Scientist: The target is UPF0102 protein Cyan10605_1937, from Cyanophyceae.

Target sequence: MKKIGSLGEKIIAQWLINKGYSVIESNWHCRWGEIDLIVINKSLKEIIFVEVKTRSIKNWDDNGLYSINNKKQEKLWLTASLFLEKNQIFTDWNCRFDIALLTYKKLTNFGTVFSVNDNCLRPKFNYEGYQFEMVDYLENAF

Starting minibinder: QDEDKEVDELLKEIVREVQKLEKKVKSPDDLVEKLVRIVFKYAKGKSPAVRNKLLKFMYLMIMKISKEAEKKQ

A model of the two together, with the target as the first chain:
Amino acid sequence: MKKIGSLGEKIIAQWLINKGYSVIESNWHCRWGEIDLIVINKSLKEIIFVEVKTRSIKNWDDNGLYSINNKKQEKLWLTASLFLEKNQIFTDWNCRFDIALLTYKKLTNFGTVFSVNDNCLRPKFNYEGYQFEMVDYLENAF
Amino acid sequence: QDEDKEVDELLKEIVREVQKLEKKVKSPDDLVEKLVRIVFKYAKGKSPAVRNKLLKFMYLMIMKISKEAEKKQ
């Protein structure tokens, strides 16, 4: 539950680091809400607010996974605005909101080492006794 | 170019709505919250390029609000 979501966030953070992003905050909170990951690309002057959705593969339902309701999107915009106010070094930077979509299943017989399979349509990550699968990564989702 | 025209038209509407609010807001936080709500309303369903330009406008307005609030302390 909370532990699985936290593992999903760590997987996406490492995946983004491997793609050349720098993670500057994880699970950032303020008076208006929270943001799962905040990452930057210094060379492009881009700051990205990432929402990580992690669901059990047994309970997977595509209808709801690819969307975040308008109320939550507005709240994420509001929460990000406070981050930018407190971190005014990003004055000239472009901002966007991404959604990372993961499913997971338990491993019954596993190695404990983090691993990545990037050569398939949906990358897989073995981590902490689970296999996570990235269903999609939606840039500029909202 | 067409996106720039669209952004300009959207910004005019946003500014008009924000100006209506200035008489009703009770704090800098109240203004920020209402500004975000207005910008989000106009950005919804737009292309990523248009949304990102509206986001940048919103960010710059929030910076001005913060500076003005700081001066009043």
């Amino acid at each position: 539950m909370k532990k699985i979501g936290s593992l999903g966030e760590k997987i996406i953070a490492q995946w983004l680091i491997n793609k050349g992003y720098s993670v500057i905050e994880s699970n950032w909170h303020c008076r208006w809400g929270e943001i799962d990951l905040i990452v930057i690309n210094k060379s492009l002057k881009e700051i990205i607010f990432v929402e990580v959705k992690t669901r059990s593969i047994k309970n997977w339902d595509d209808n709801g996974l690819y969307s975040i309701n308008n109320k939550k999107q507005e709240k994420l915009w509001l929460t990000a605005s406070l981050f930018l106010e407190k971190n005014q070094i990003f004055t000239d930077w472009n901002c966007r909101f991404d959604i990372a979509l993961l499913t997971y299943k338990k491993l019954t017989n596993f190695g404990t080492v983090f691993s990545v399979n990037d050569n398939c349509l949906r990358p897989k990550f073995n981590y902490e006794g689970y296999q996570f699968e990235m269903v999609d990564y939606l840039e500029n989702a909202f | 170019q067409d996106e720039d025209k669209e952004v300009d038209e959207l910004l005019k509407e946003i500014v008009r709505e924000v100006q209506k609010l200035e008489k009703k807001v009770k704090s800098p936080d109240d203004l920020v919250e209402k500004l975000v709500r207005i910008v989000f309303k106009y950005a919804k369903g737009k292309s990523p390029a248009v949304r990102n330009k509206l986001l940048k406008f919103m960010y710059l307005m929030i910076m001005k609000i913060s500076k003005e609030a700081e001066k009043k302390q």

Colleague: The structures and binding effects are computed rather than measured, so they may be mistaken.

Scientist: Would swapping the starting design for the E33M, R51H variant improve our hit?

Colleague: No, a predicted setback. In binder helix 3, Arg51 hydrogen-bonds to the target's Asn140 backbone and lies against Phe142. The shorter histidine gives up both and rests on Trp77. Met33, in helix 2, gains contact with target Trp32, which apparently doesn't compensate.

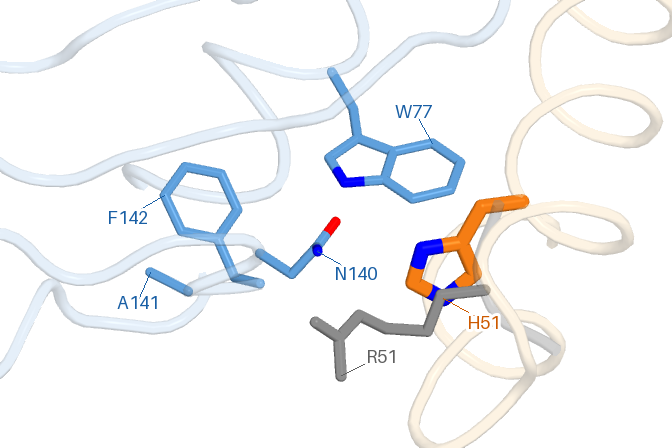
R51H near target Trp77, Asn140 and Phe142, with the old side chain gray, the new one orange and target residues blue. The close-ups each come from a single predicted structure, whose polar contacts are dashed; the discussion ignores those that don't recur across predictions.

Scientist: What's the effect of A43L with N52R on binding?

Colleague: Strongly negative, with no reliable binding pose predicted. Ala43, in helix 2, sits against target Trp77, while Asn52, in helix 3, hydrogen-bonds to target Asn140. Either larger side chain might crowd the interface.

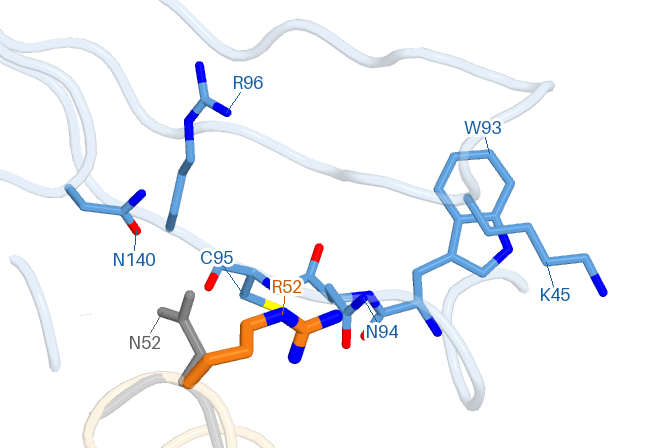
N52R, laid onto the earlier design's pose, near target Asn94, Cys95, Arg96 and Asn140.

Scientist: Which direction does affinity move with D29E and V36H?

Colleague: Downward, in the prediction. In helix 2, Glu29 keeps the salt bridge to target Arg31 but loses Trp32. His36 retains valine's contacts with target Trp77 and Leu78 and adds a hydrogen bond to the Glu74 backbone. Yet binder Met58 loses Trp77, so the bulkier ring may disturb nearby packing.

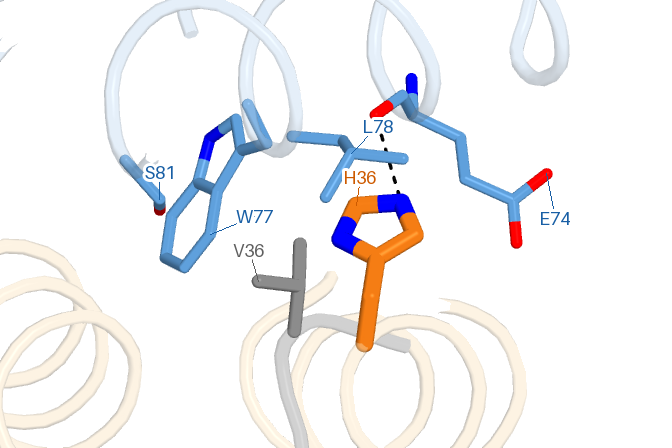
V36H near target Glu74, Trp77 and Leu78.

Scientist: Would F40Q with A43G improve on the reference, still our starting design?

Colleague: No, a large predicted setback, without a dependable pose. Phe40, in helix 2, covers target Gln73, Glu74 and Trp77. The pair removes that ring and Ala43's methyl group, probably weakening the packing around Trp77, and glycine can also loosen a helix.

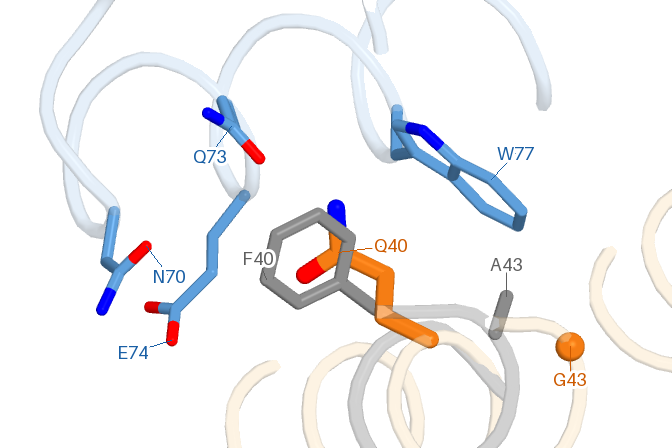
F40Q and A43G near target Gln73, Glu74 and Trp77.

Scientist: What's the effect of A43S with R51A?

Colleague: The prediction is strongly negative. Ser43 still meets target Trp77, but Ala51 is too short to reach Asn140 or Phe142, and binder Leu55 loses target Phe97. Removing arginine is the likelier cause, though it isn't isolated.

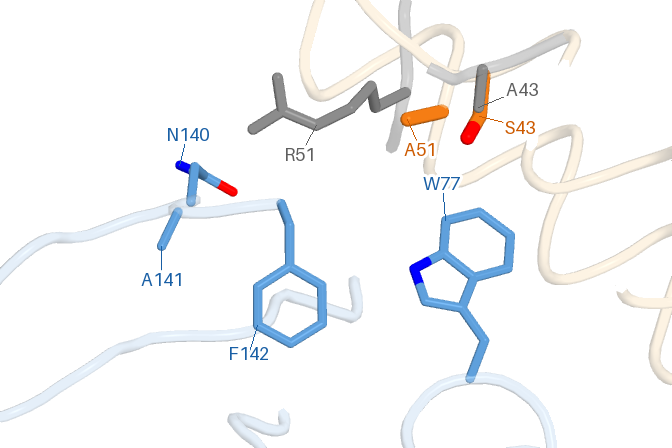
R51A and A43S near target Trp77, Asn140 and Phe142.

Scientist: Where does affinity go with V32L and R51D?

Colleague: Predicted affinity falls sharply, and the pose becomes uncertain. Binder Val32, in helix 2, touches target Trp32, where leucine adds bulk. Aspartate has neither Arg51's reach nor its ability to donate a hydrogen bond to the target backbone, which may matter more.

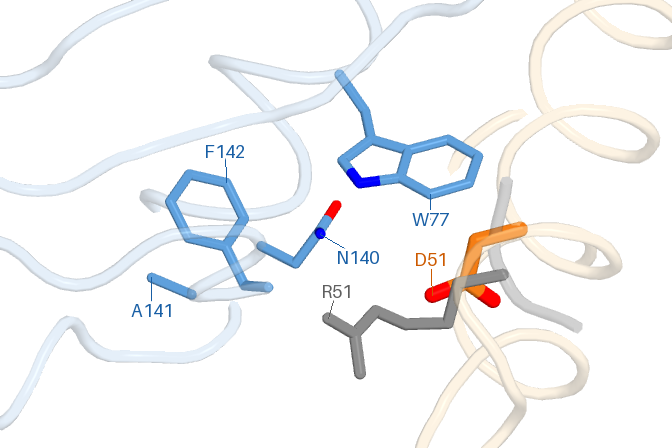
R51D near target Trp77, Asn140 and Phe142.

Scientist: Would the F40Y variant improve our hit?

Colleague: No, it's predicted to be a lateral change. Tyrosine preserves the ring's packing and adds hydrogen bonds to target Asn70 and Gln73. Those may only repay the cost of taking polar groups out of water.

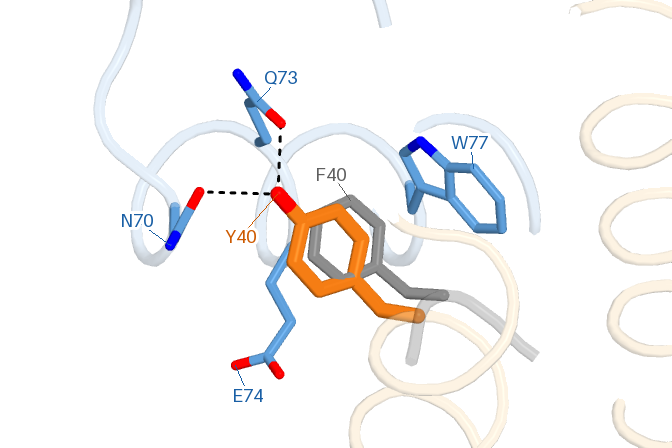
F40Y near target Asn70, Gln73, Glu74 and Trp77.

Scientist: What's the effect of V32S?

Colleague: Neutral, as modelled. Serine only grazes target Trp32 and Leu78, so valine's contact with that tryptophan seems dispensable.

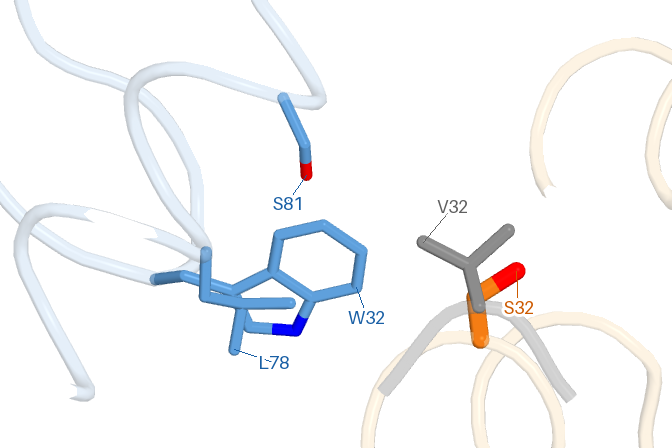
V32S near target Trp32 and Leu78.

Scientist: Which way does affinity move with L60F and S66K?

Colleague: Upward, by prediction, and this pair becomes the reference. In helix 3, Lys66 replaces serine's hydrogen bond to target Glu85 with a salt bridge. Leu60 only brushes target Thr91, and Phe60 has no lasting contact. The charge pairing is a plausible explanation, but neither substitution appears alone.

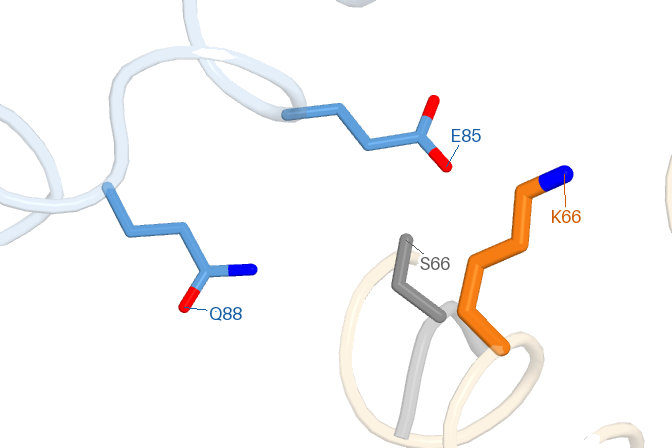
S66K near target Glu85 and Gln88.

Scientist: Would swapping that reference for the Y59R variant help?

Colleague: No, the predicted change is lateral. Tyr59, in helix 3, lies against target Ser81, Leu84 and Cys95. Arginine keeps Leu84 and hydrogen-bonds to the backbone of Phe90, Thr91 and Trp93, but binder Lys66 loses its salt bridge. Gains and losses may cancel.

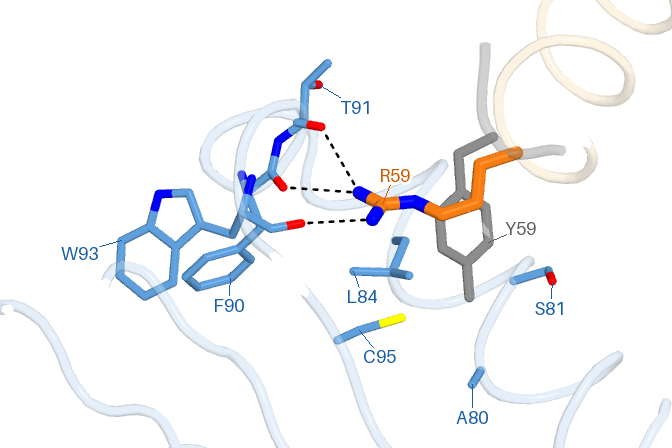
Y59R near target Leu84, Phe90, Thr91 and Trp93.

Scientist: What's the effect of R51I with K56Y?

Colleague: Strongly negative in the model, which yields no trustworthy pose. Isoleucine cannot make Arg51's bond to target Asn140. Lys56, also in helix 3, hydrogen-bonds to target Asn94, and tyrosine replaces its flexible, charged chain with a rigid ring. Either could be responsible.

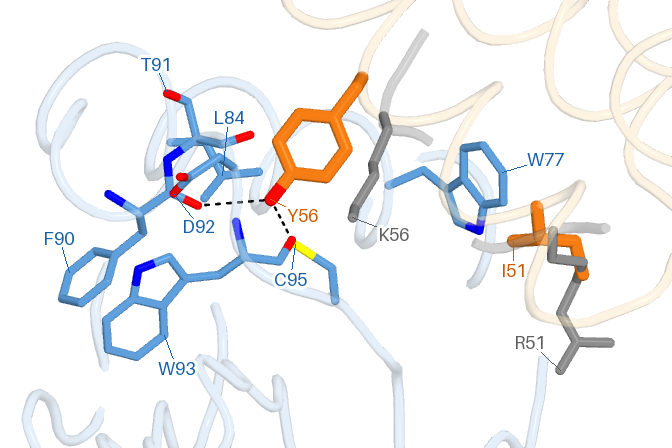
K56Y and R51I near target Trp77, Thr91, Asp92 and Trp93.

Scientist: Which direction does affinity move with F40W?

Colleague: Downward, computationally. Tryptophan meets the same target residues as phenylalanine: Gln73, Glu74 and Trp77. The contacts don't explain the drop, though the double ring may fit less comfortably.

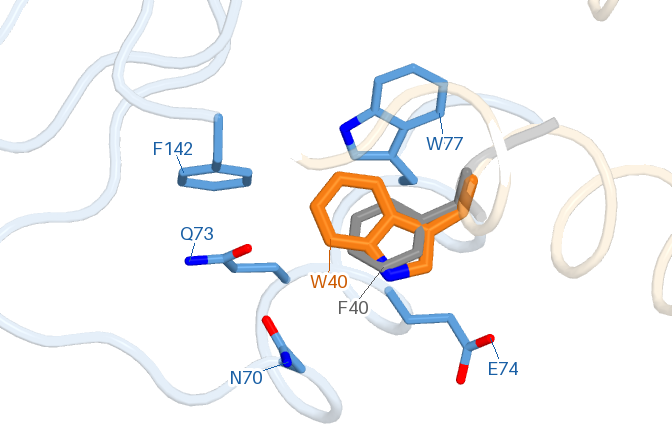
F40W near target Gln73, Glu74 and Trp77.

Scientist: Would A43R with I62V improve our hit?

Colleague: No, a major setback is predicted. Arg43 stays on target Trp77 and hydrogen-bonds to Gln73, but binder Val36 loses Trp77, and binder Arg37 loses its salt bridge to target Glu74. Position 62, in helix 3, has little target contact either way. The long arginine may shift helix 2.

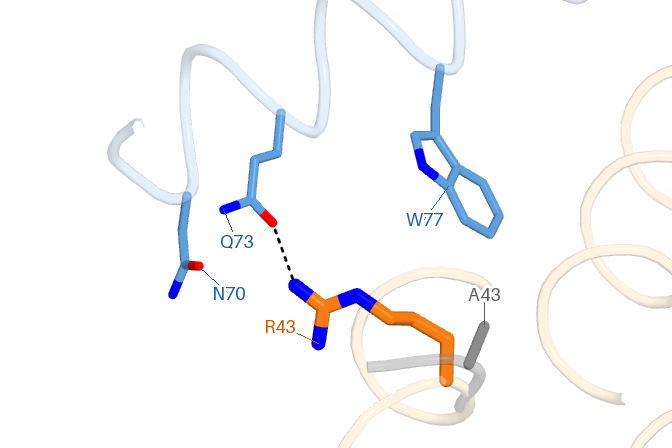
A43R near target Asn70, Gln73 and Trp77.

Scientist: What's the effect of K56D on binding?

Colleague: Strongly negative, with no convincing pose predicted, and here a single substitution is responsible. Aspartate shortens the side chain that reaches target Asn94 and reverses its charge. Repulsion from nearby target Asp92 may contribute.

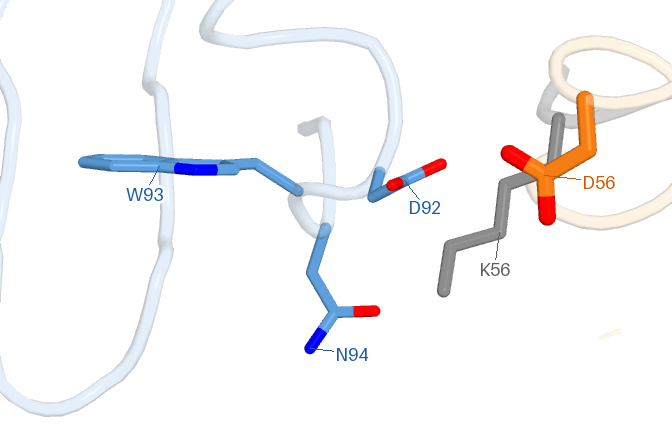
K56D near target Asp92, Trp93 and Asn94.

Scientist: Where does affinity go with M58Q?

Colleague: Predicted affinity goes up, making this the new reference. Met58, in helix 3, simply rests on target Trp77. Glutamine is similar in length but hydrogen-bonds to both Trp77 and Ser81, suggesting that this spot suits an amide with polar partners in reach.

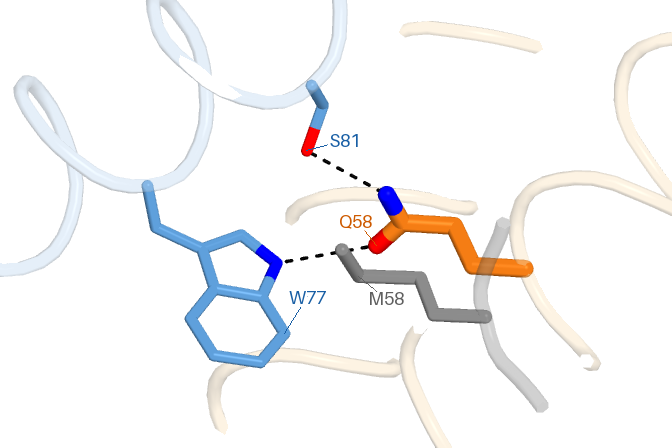
M58Q near target Trp77 and Ser81.

Scientist: Would swapping that for the F40H, L55F variant improve our hit?

Colleague: Yes, a predicted improvement, and both carry forward. His40 keeps the ring contacts and hydrogen-bonds to target Gln73. In helix 3, Leu55 touches target Trp77 and Cys95, whereas Phe55 also reaches Ala80, Leu84 and Phe97. Filling that hydrophobic patch may help, even as binder Arg37 loses its salt bridge, but the two substitutions can't be credited separately.

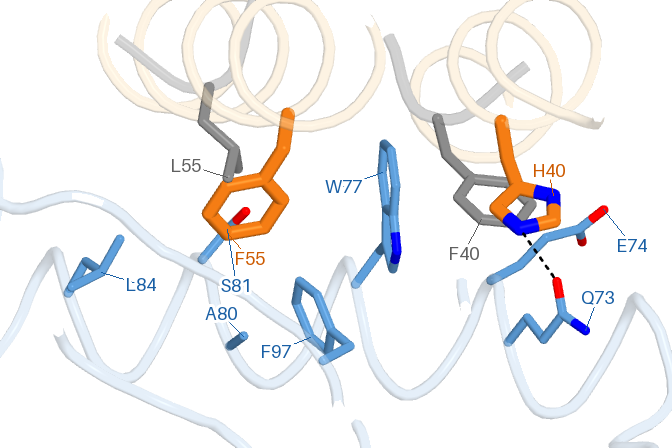
F40H and L55F near target Gln73, Trp77, Ala80, Leu84 and Phe97.

Scientist: What's the effect of D29W with P48T?

Colleague: Negative, the model suggests. Trp29 contacts target Trp32 and Leu82 but sacrifices the salt bridge to Arg31. Thr48, early in helix 3, touches target Asn140 as proline does, while binder Asn52 loses its hydrogen bonds to target Asn94 and Cys95. The polar losses may outweigh the added packing.

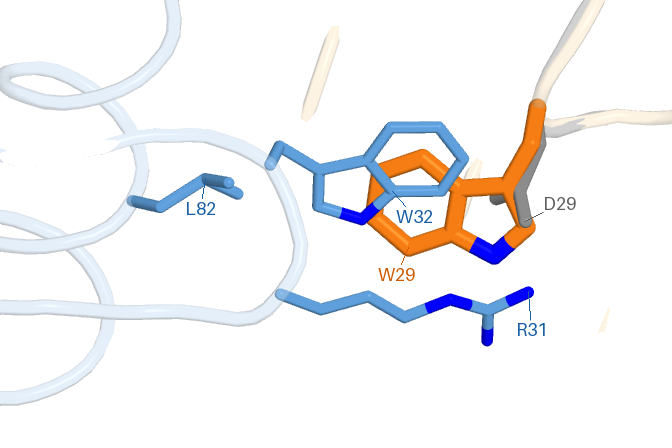
D29W near target Arg31, Trp32 and Leu82.

Scientist: Which direction does affinity move with V39A and N52S?

Colleague: Nowhere much; it's predicted to stay put, so the reference stands. Position 39, in helix 2, only skims target Trp77 either way. Ser52 keeps the hydrogen bond to the target's Cys95 backbone but drops the one to Asn94, perhaps offset by new bonds from binder Tyr59.

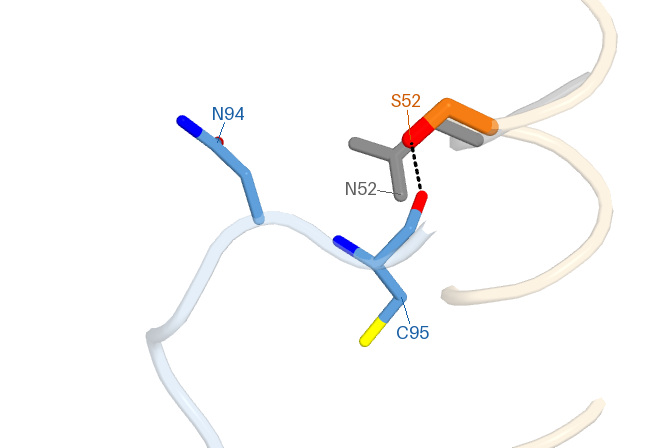
N52S near target Asn94 and Cys95.

Scientist: Which design is best overall?

Colleague: The one carrying F40H, L55F, M58Q, L60F and S66K. It is predicted to bind far better than the start, with a confidently modelled interface.

Final sequence: QDEDKEVDELLKEIVREVQKLEKKVKSPDDLVEKLVRIVHKYAKGKSPAVRNKLFKFQYFMIMKIKKEAEKKQ

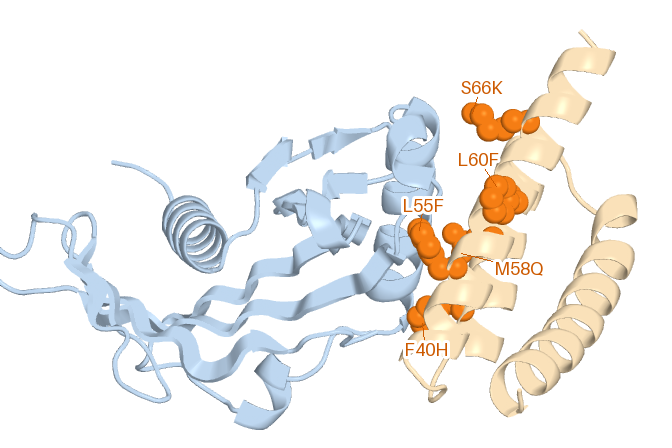
The final complex, with the target pale blue, the binder pale orange and side chains that differ from the start as orange spheres.

Scientist: So what does this target want from a binder?

Colleague: The predictions favor close packing around target Trp77: a single ring at binder position 40, a small residue at 43, and phenylalanine at 55 extending toward target Leu84 and Phe97. Glutamine at 58 adds hydrogen bonds beside that core.

Around it, they favor Arg51 reaching the target's Asn140 backbone and Phe142, Lys56 reaching the backbone of target Thr91 and Trp93, Asp29 pairing with target Arg31, and Lys66 pairing with target Glu85. Binder positions 32, 39, 52 and 59 tolerate some change.

They argue against aspartate at 56 and tryptophan at 40. Replacing Arg51 or enlarging Ala43 also looks risky, though that evidence comes only from paired substitutions.